The target is the IraD/Gp25-like domain-containing protein from Coprobacillus cateniformis.

Target sequence: MMNDEKVGFKFPIGLETAGKTIRLSDEFESIKEAIIIILSTQKGERIMCPDFGCRLKEYMFEPLNSLTEELIRHEIIRSLTKWEKRIEQIEVTFGKAEQGVLKAYIQYVVVSEGEKDGTEFKIVMV

Starting minibinder: SLRELKKALDRAEKFILSQKYESKEDALKALEEEFGKVGEEFPEEPYQLPLMVKYHKVEQKILSN

All structures and binding effects described here are computed, with none measured by experiment.

For the starting binder, G39H+H56V is predicted to help binding. G39, in helix 2, has no lasting contact, whereas histidine lies against the target's M48 and hydrogen-bonds to its backbone. In helix 3, valine takes over H56's contact with target I37, a natural aliphatic pairing. Binder F35 and L49 also pick up target M48 and E84, respectively, while binder Y55 loses its hydrogen bond to target R46. Either mutation could be responsible, and both enter the current lead.

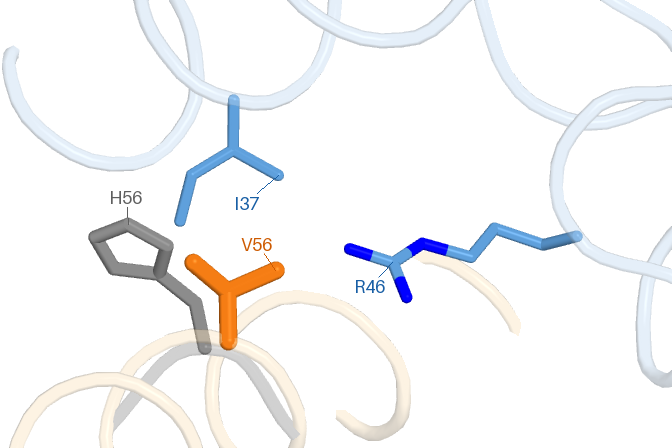
H56V beside target I37 and R46, with the old side chain in gray, the new one in orange and target residues in blue. Only one of the repeated predictions is pictured each time, with dashes for its possible hydrogen bonds; only those that persist from model to model count as bonds in the text.

The F35Q+E45R design, built from the current lead, is a far weaker binder in the model. Glutamine only grazes the target's M48 and R46, where F35 had rested on the methionine. In helix 3, E45 had formed a salt bridge with target K82 and leaned on W83; arginine instead puts a positive charge beside that lysine. Binder H39 also lets go of M48. Repulsion and poorer nonpolar packing may both contribute.

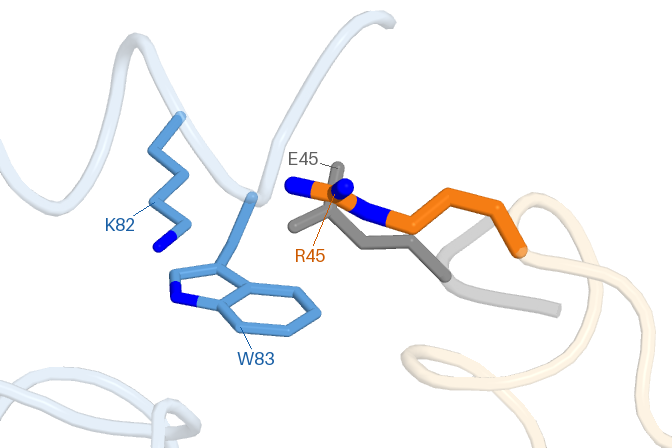
E45R with target K82 and W83.

Carrying L51R+E59L, the binder is expected to bind much worse than the current lead. Both sites are in helix 3, where L51 brushes target M48 and E59 pairs with target R46. The mutations add a positive charge and remove a negative one near that arginine, which may be unfavorable, but the complex is too uncertain to read new contacts from.

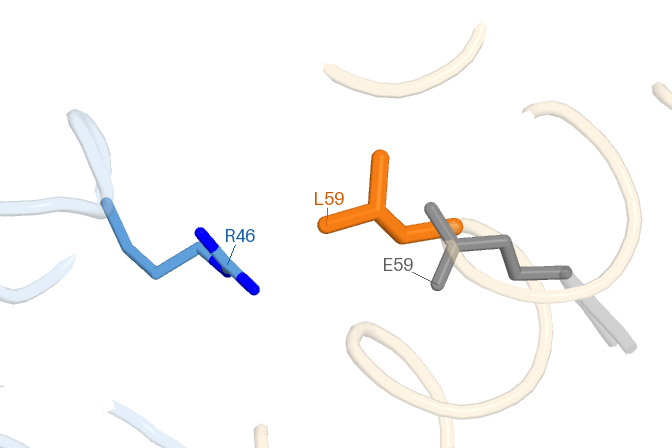
E59L with target R46.

Compared with the current lead, the binder carrying S64N shows essentially no change in predicted affinity. Neither serine nor asparagine, near the end of helix 3, holds a contact with the target. The lead keeps its serine.

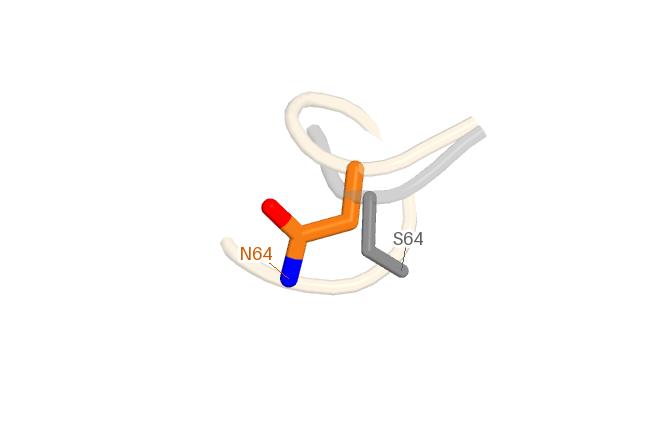
S64N, with no target residue near enough to draw.

For this binder, L49F+E59Q is predicted to hinder binding severely. L49, in helix 3, normally sits among the target's A34, I38, F52 and E84. Phenylalanine asks for more room there, while glutamine removes the charge that E59 offers target R46. No reliable placement emerges, so the new contacts and each mutation's share of the loss are unknown.

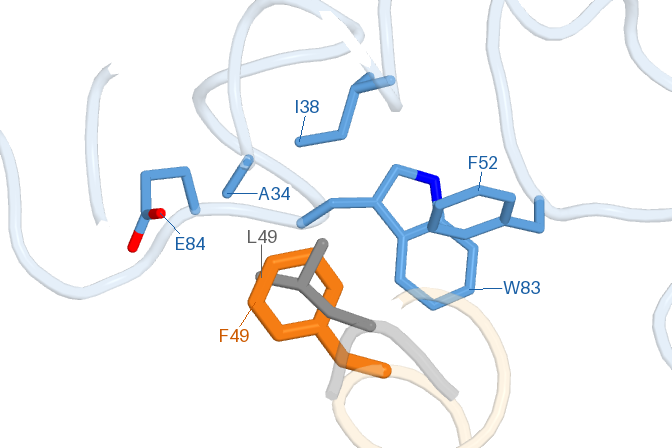
L49F among target A34, I38, F52, W83 and E84.

Made from the same lead, L49Y+V56T is modelled as much the weaker binder. Tyrosine keeps target A34, reaches W83 and hydrogen-bonds to E84 and R86, but gives up leucine's packing on I38 and F52. Threonine stays on target I37 and adds a hydrogen bond to R46, while binder V53 loses target A34 and I37. The new polar bonds apparently do not repay the lost hydrophobic fit.

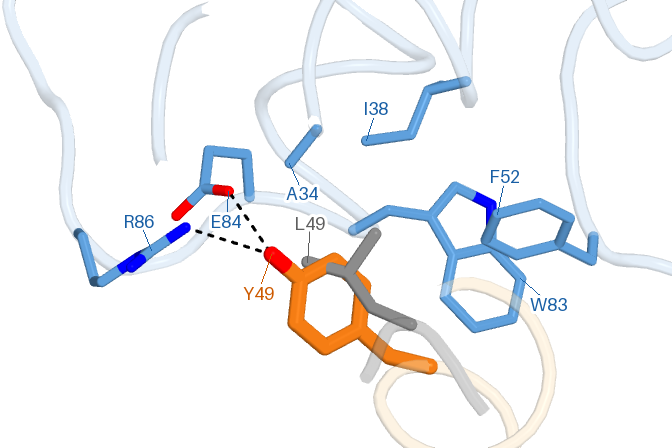
L49Y among target A34, I38, F52, W83, E84 and R86.

With E59M, the binder is computed to bind worse than the current lead. The salt bridge to target R46 disappears, and methionine finds no stable partner. Binder Y55 regains its hydrogen bond to R46, evidently without making up for the change.

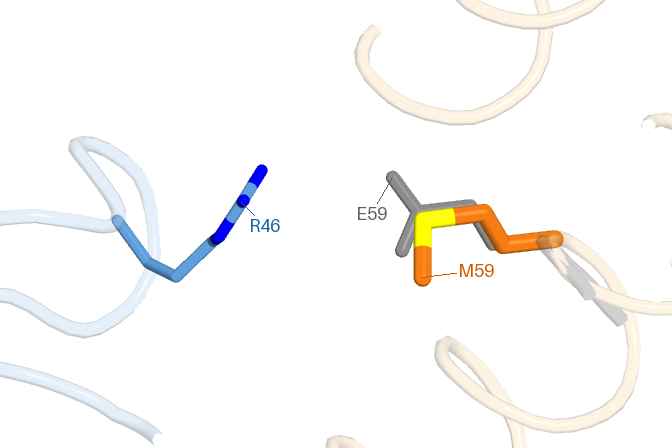
E59M with target R46.

Against the current lead, E59S gives no real change in predicted affinity. Serine also forfeits the bridge to target R46, so that bridge alone cannot explain the methionine result. Elsewhere, binder E32 hydrogen-bonds to the backbone of target I47 and settles on M48, and binder H39 reaches target C49, while binder F35 and V53 lose some packing. These shifts may compensate. The lead retains E59.

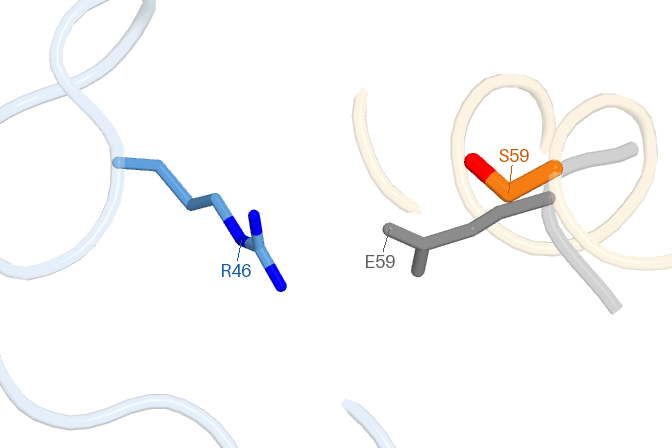
E59S with target R46.

In this binder, E45Q is predicted to be roughly neutral. Glutamine trades the salt bridge with target K82 for a hydrogen bond to that residue's backbone and still lies against W83. A polar side chain of similar length thus seems sufficient without the charge. The lead stays as it is.

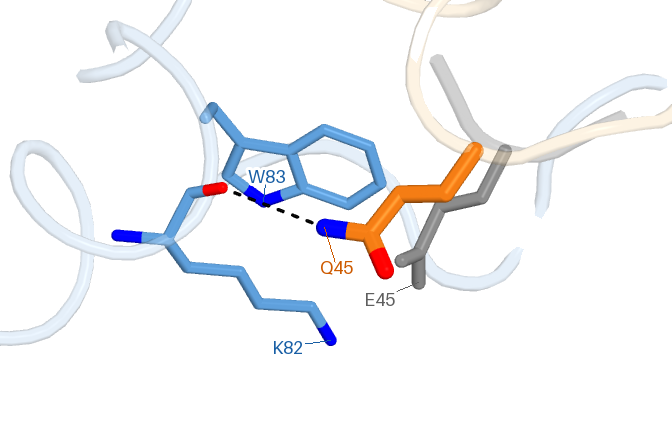
E45Q with target K82 and W83.

The design with L49F alone is a weaker binder than the current lead, according to the model. The ring keeps all of leucine's partners and adds target W83. However, binder E45 loses target K82 and W83, and binder H39 loses its hydrogen bond to the backbone of target M48. The extra bulk probably shifts the binder enough to undo contacts elsewhere.

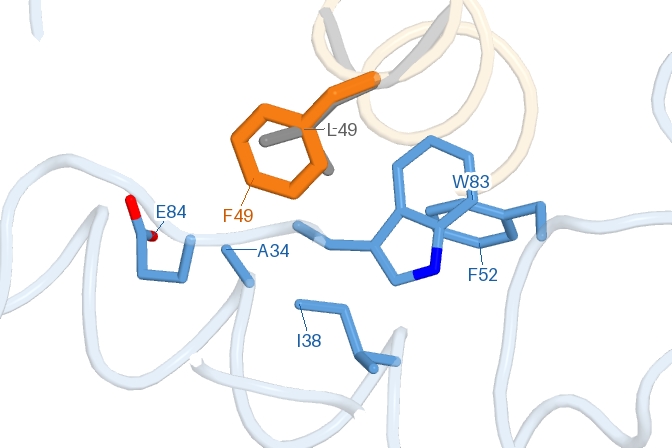
L49F among target A34, I38, F52, W83 and E84, with the old binder superposed on the new pose.

Carrying E59H, the binder is expected to bind less well than the current lead. As with methionine, the bridge to target R46 goes, nothing steady replaces it at this position, and binder Y55 hydrogen-bonds to the arginine. Given the serine result, a larger side chain without a partner may cost more than a small one, though the contacts do not show why.

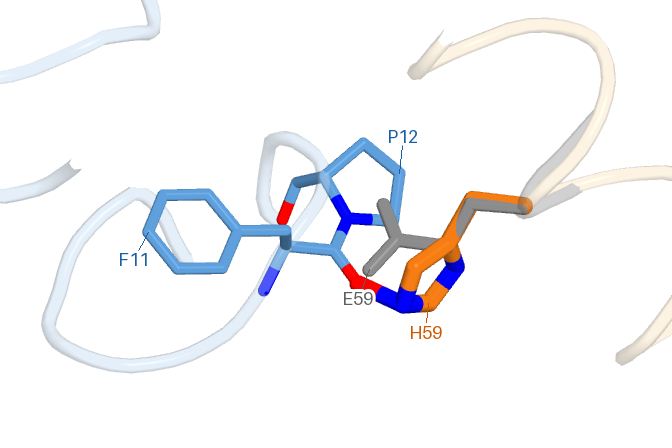
E59H with target F11 and P12, with the old binder superposed on the new pose.

Relative to the current lead, F35V+Q60M brings a gain in predicted affinity. Valine preserves phenylalanine's contact with target M48 using a smaller nonpolar group. Position 60, in helix 3, has no persistent target contact as either glutamine or methionine. Binder E45 slips off target W83 and binder Y55 off target R46, so the contacts offer no clear explanation, and neither mutation can be credited alone. Both pass into the current lead.

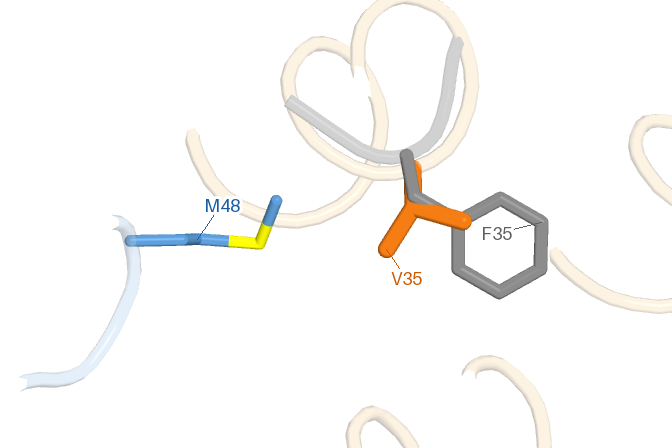
F35V with target M48.

For this updated binder, S64N is predicted to help binding. Position 64 still makes no steady contact, although binder E45 returns to target W83 and binder Y55 leaves target M48. The same mutation was neutral earlier, so any benefit appears indirect and dependent on the surrounding sequence. N64 joins the current lead.

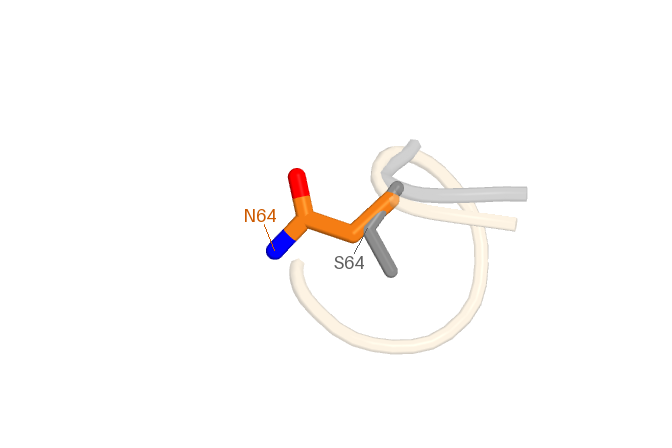
S64N, again with no target residue in drawing range.

Built on that lead, Q48M+V53I is a far weaker binder by computation. Both positions are in helix 3. Methionine keeps glutamine's contacts with target C49 and W83 and adds F52, while isoleucine covers target A34 and I37 just as valine does. Yet binder H39 loses its hydrogen bond to the target's M48 backbone. As with L49F, added nonpolar contact may come at the price of how the binder sits.

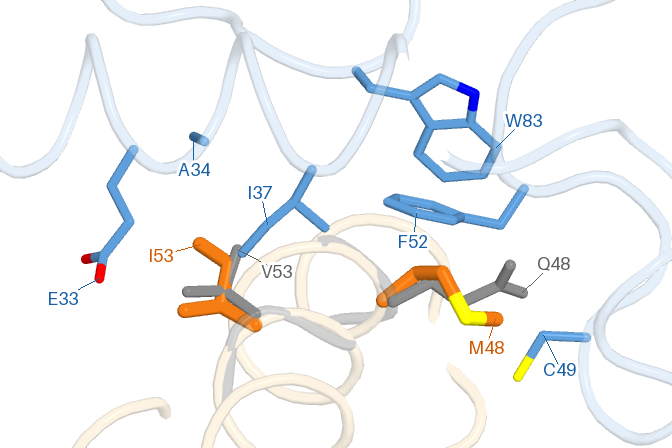
Q48M+V53I with target E33, A34, I37, C49, F52 and W83.

With V35Q+G36A, the binder is predicted to bind far worse than the current lead. In helix 2, glutamine hardly reaches the target's M48, which valine had packed against, while alanine makes a fuller contact there than glycine did. Binder E45 loses target W83. Glutamine again looks a poor partner for the methionine, but it has not been tested alone, and crowding by alanine is also possible.

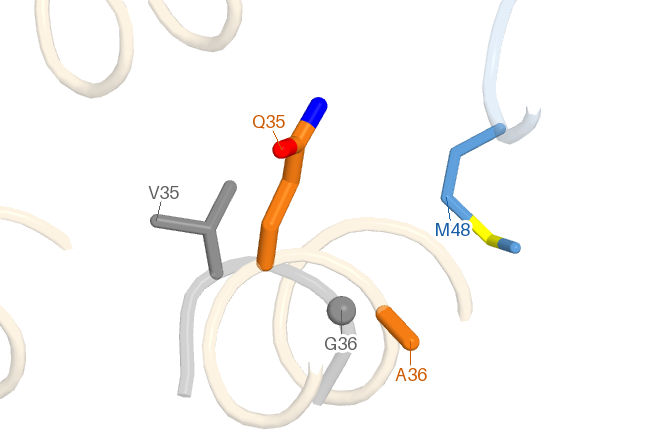
V35Q+G36A with target M48.

Next to the current lead, the binder carrying H39Q+L51Q shows a large loss of modelled affinity. H39 supplies both ring packing and a backbone hydrogen bond at target M48, and L51 lies at the fringe of the same residue. Flexible, polar glutamines may serve this spot poorly, but the predicted complex is too unreliable to say what either does.

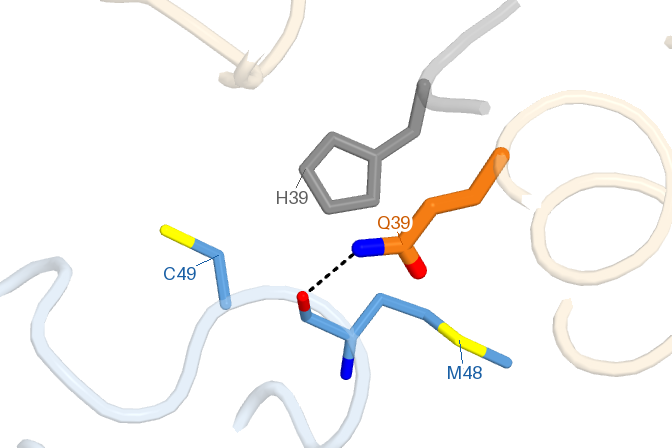
H39Q with target M48 and C49.

For this binder, E32K+E45G is expected to hinder binding greatly. Position 32, in helix 2, only skims target M48 with either charge. Glycine at 45 abandons both target K82 and W83, which glutamine had retained, and may also loosen helix 3. That is the more visible damage, although the charge reversal at 32 could contribute.

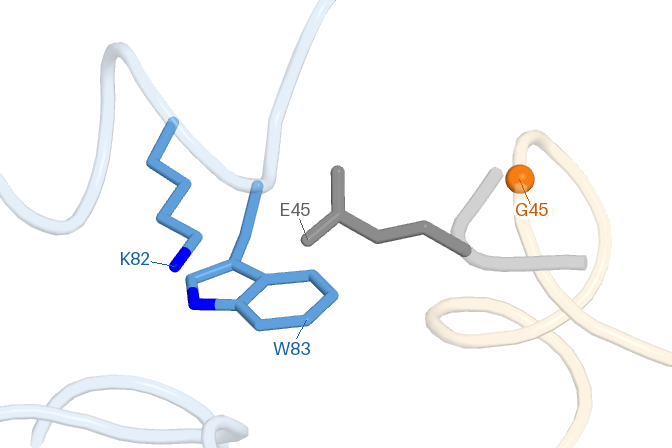
E45G with target K82 and W83.

The L49F design, now built from the lead containing V35, M60 and N64, is predicted to be a far weaker binder. The ring again gains target W83, but this time loses A34. Once more, binder H39 loses its backbone hydrogen bond and binder E45 loses target K82 and W83. Seeing these losses in both backgrounds supports the idea that phenylalanine is too large for the site.

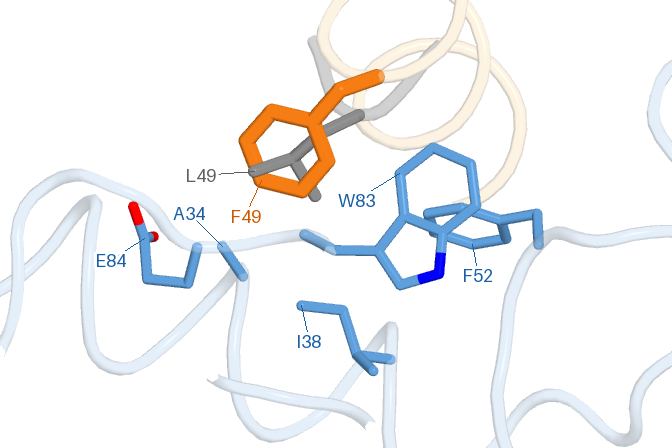
L49F in this background, among target A34, I38, F52, W83 and E84.

The best design overall carries F35V+G39H+H56V+Q60M+S64N. It is predicted to bind far better than the starting binder, with a confidently modelled interface.

Final sequence: SLRELKKALDRAEKFILSQKYESKEDALKALEEEVGKVHEEFPEEPYQLPLMVKYVKVEMKILNN

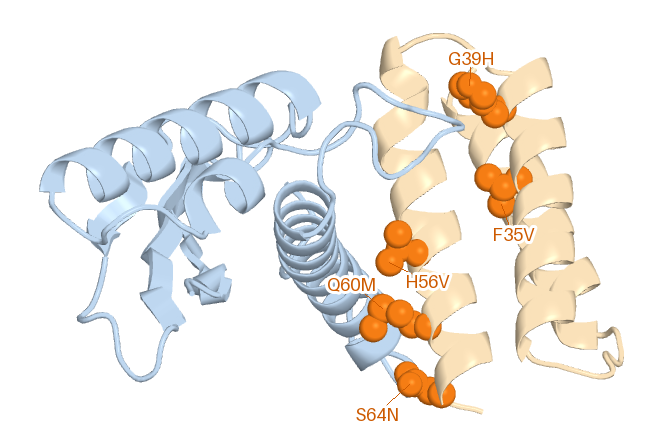
The final complex, with the target in pale blue, the binder in pale orange and side chains that differ from the start as orange spheres.

For this target, the predictions favor a close-fitting, mostly aliphatic face on helix 3. Binder L49 sits among target A34, I38, F52 and E84; M52 lies on target R46, C49 and F52; and V53 and V56 cover target I37. Binder Q48 borders this patch at target C49 and W83. From helix 2, the favored arrangement sets a nonpolar residue at 35 and histidine at 39 against the target's M48 loop. Every design noted to lose that histidine's backbone hydrogen bond is predicted to bind worse.

Around this core, binder E45, K57 and E59 pair with target K82, E33 and R46, respectively. The models accept glutamate or glutamine at 45, and favor glutamate or serine over methionine or histidine at 59; K57 is untested. M60 and N64 belong to improved designs but have no direct role in the interface.

The clearest thing to avoid is an aromatic ring at 49. On evidence from paired mutations only, the predictions also disfavor glutamine at 35 or 39, arginine or glycine at 45, polar replacements for L51, and the Q48M+V53I combination. Extra contacts at one position do not appear worthwhile when they disturb the fit along the rest of the binder.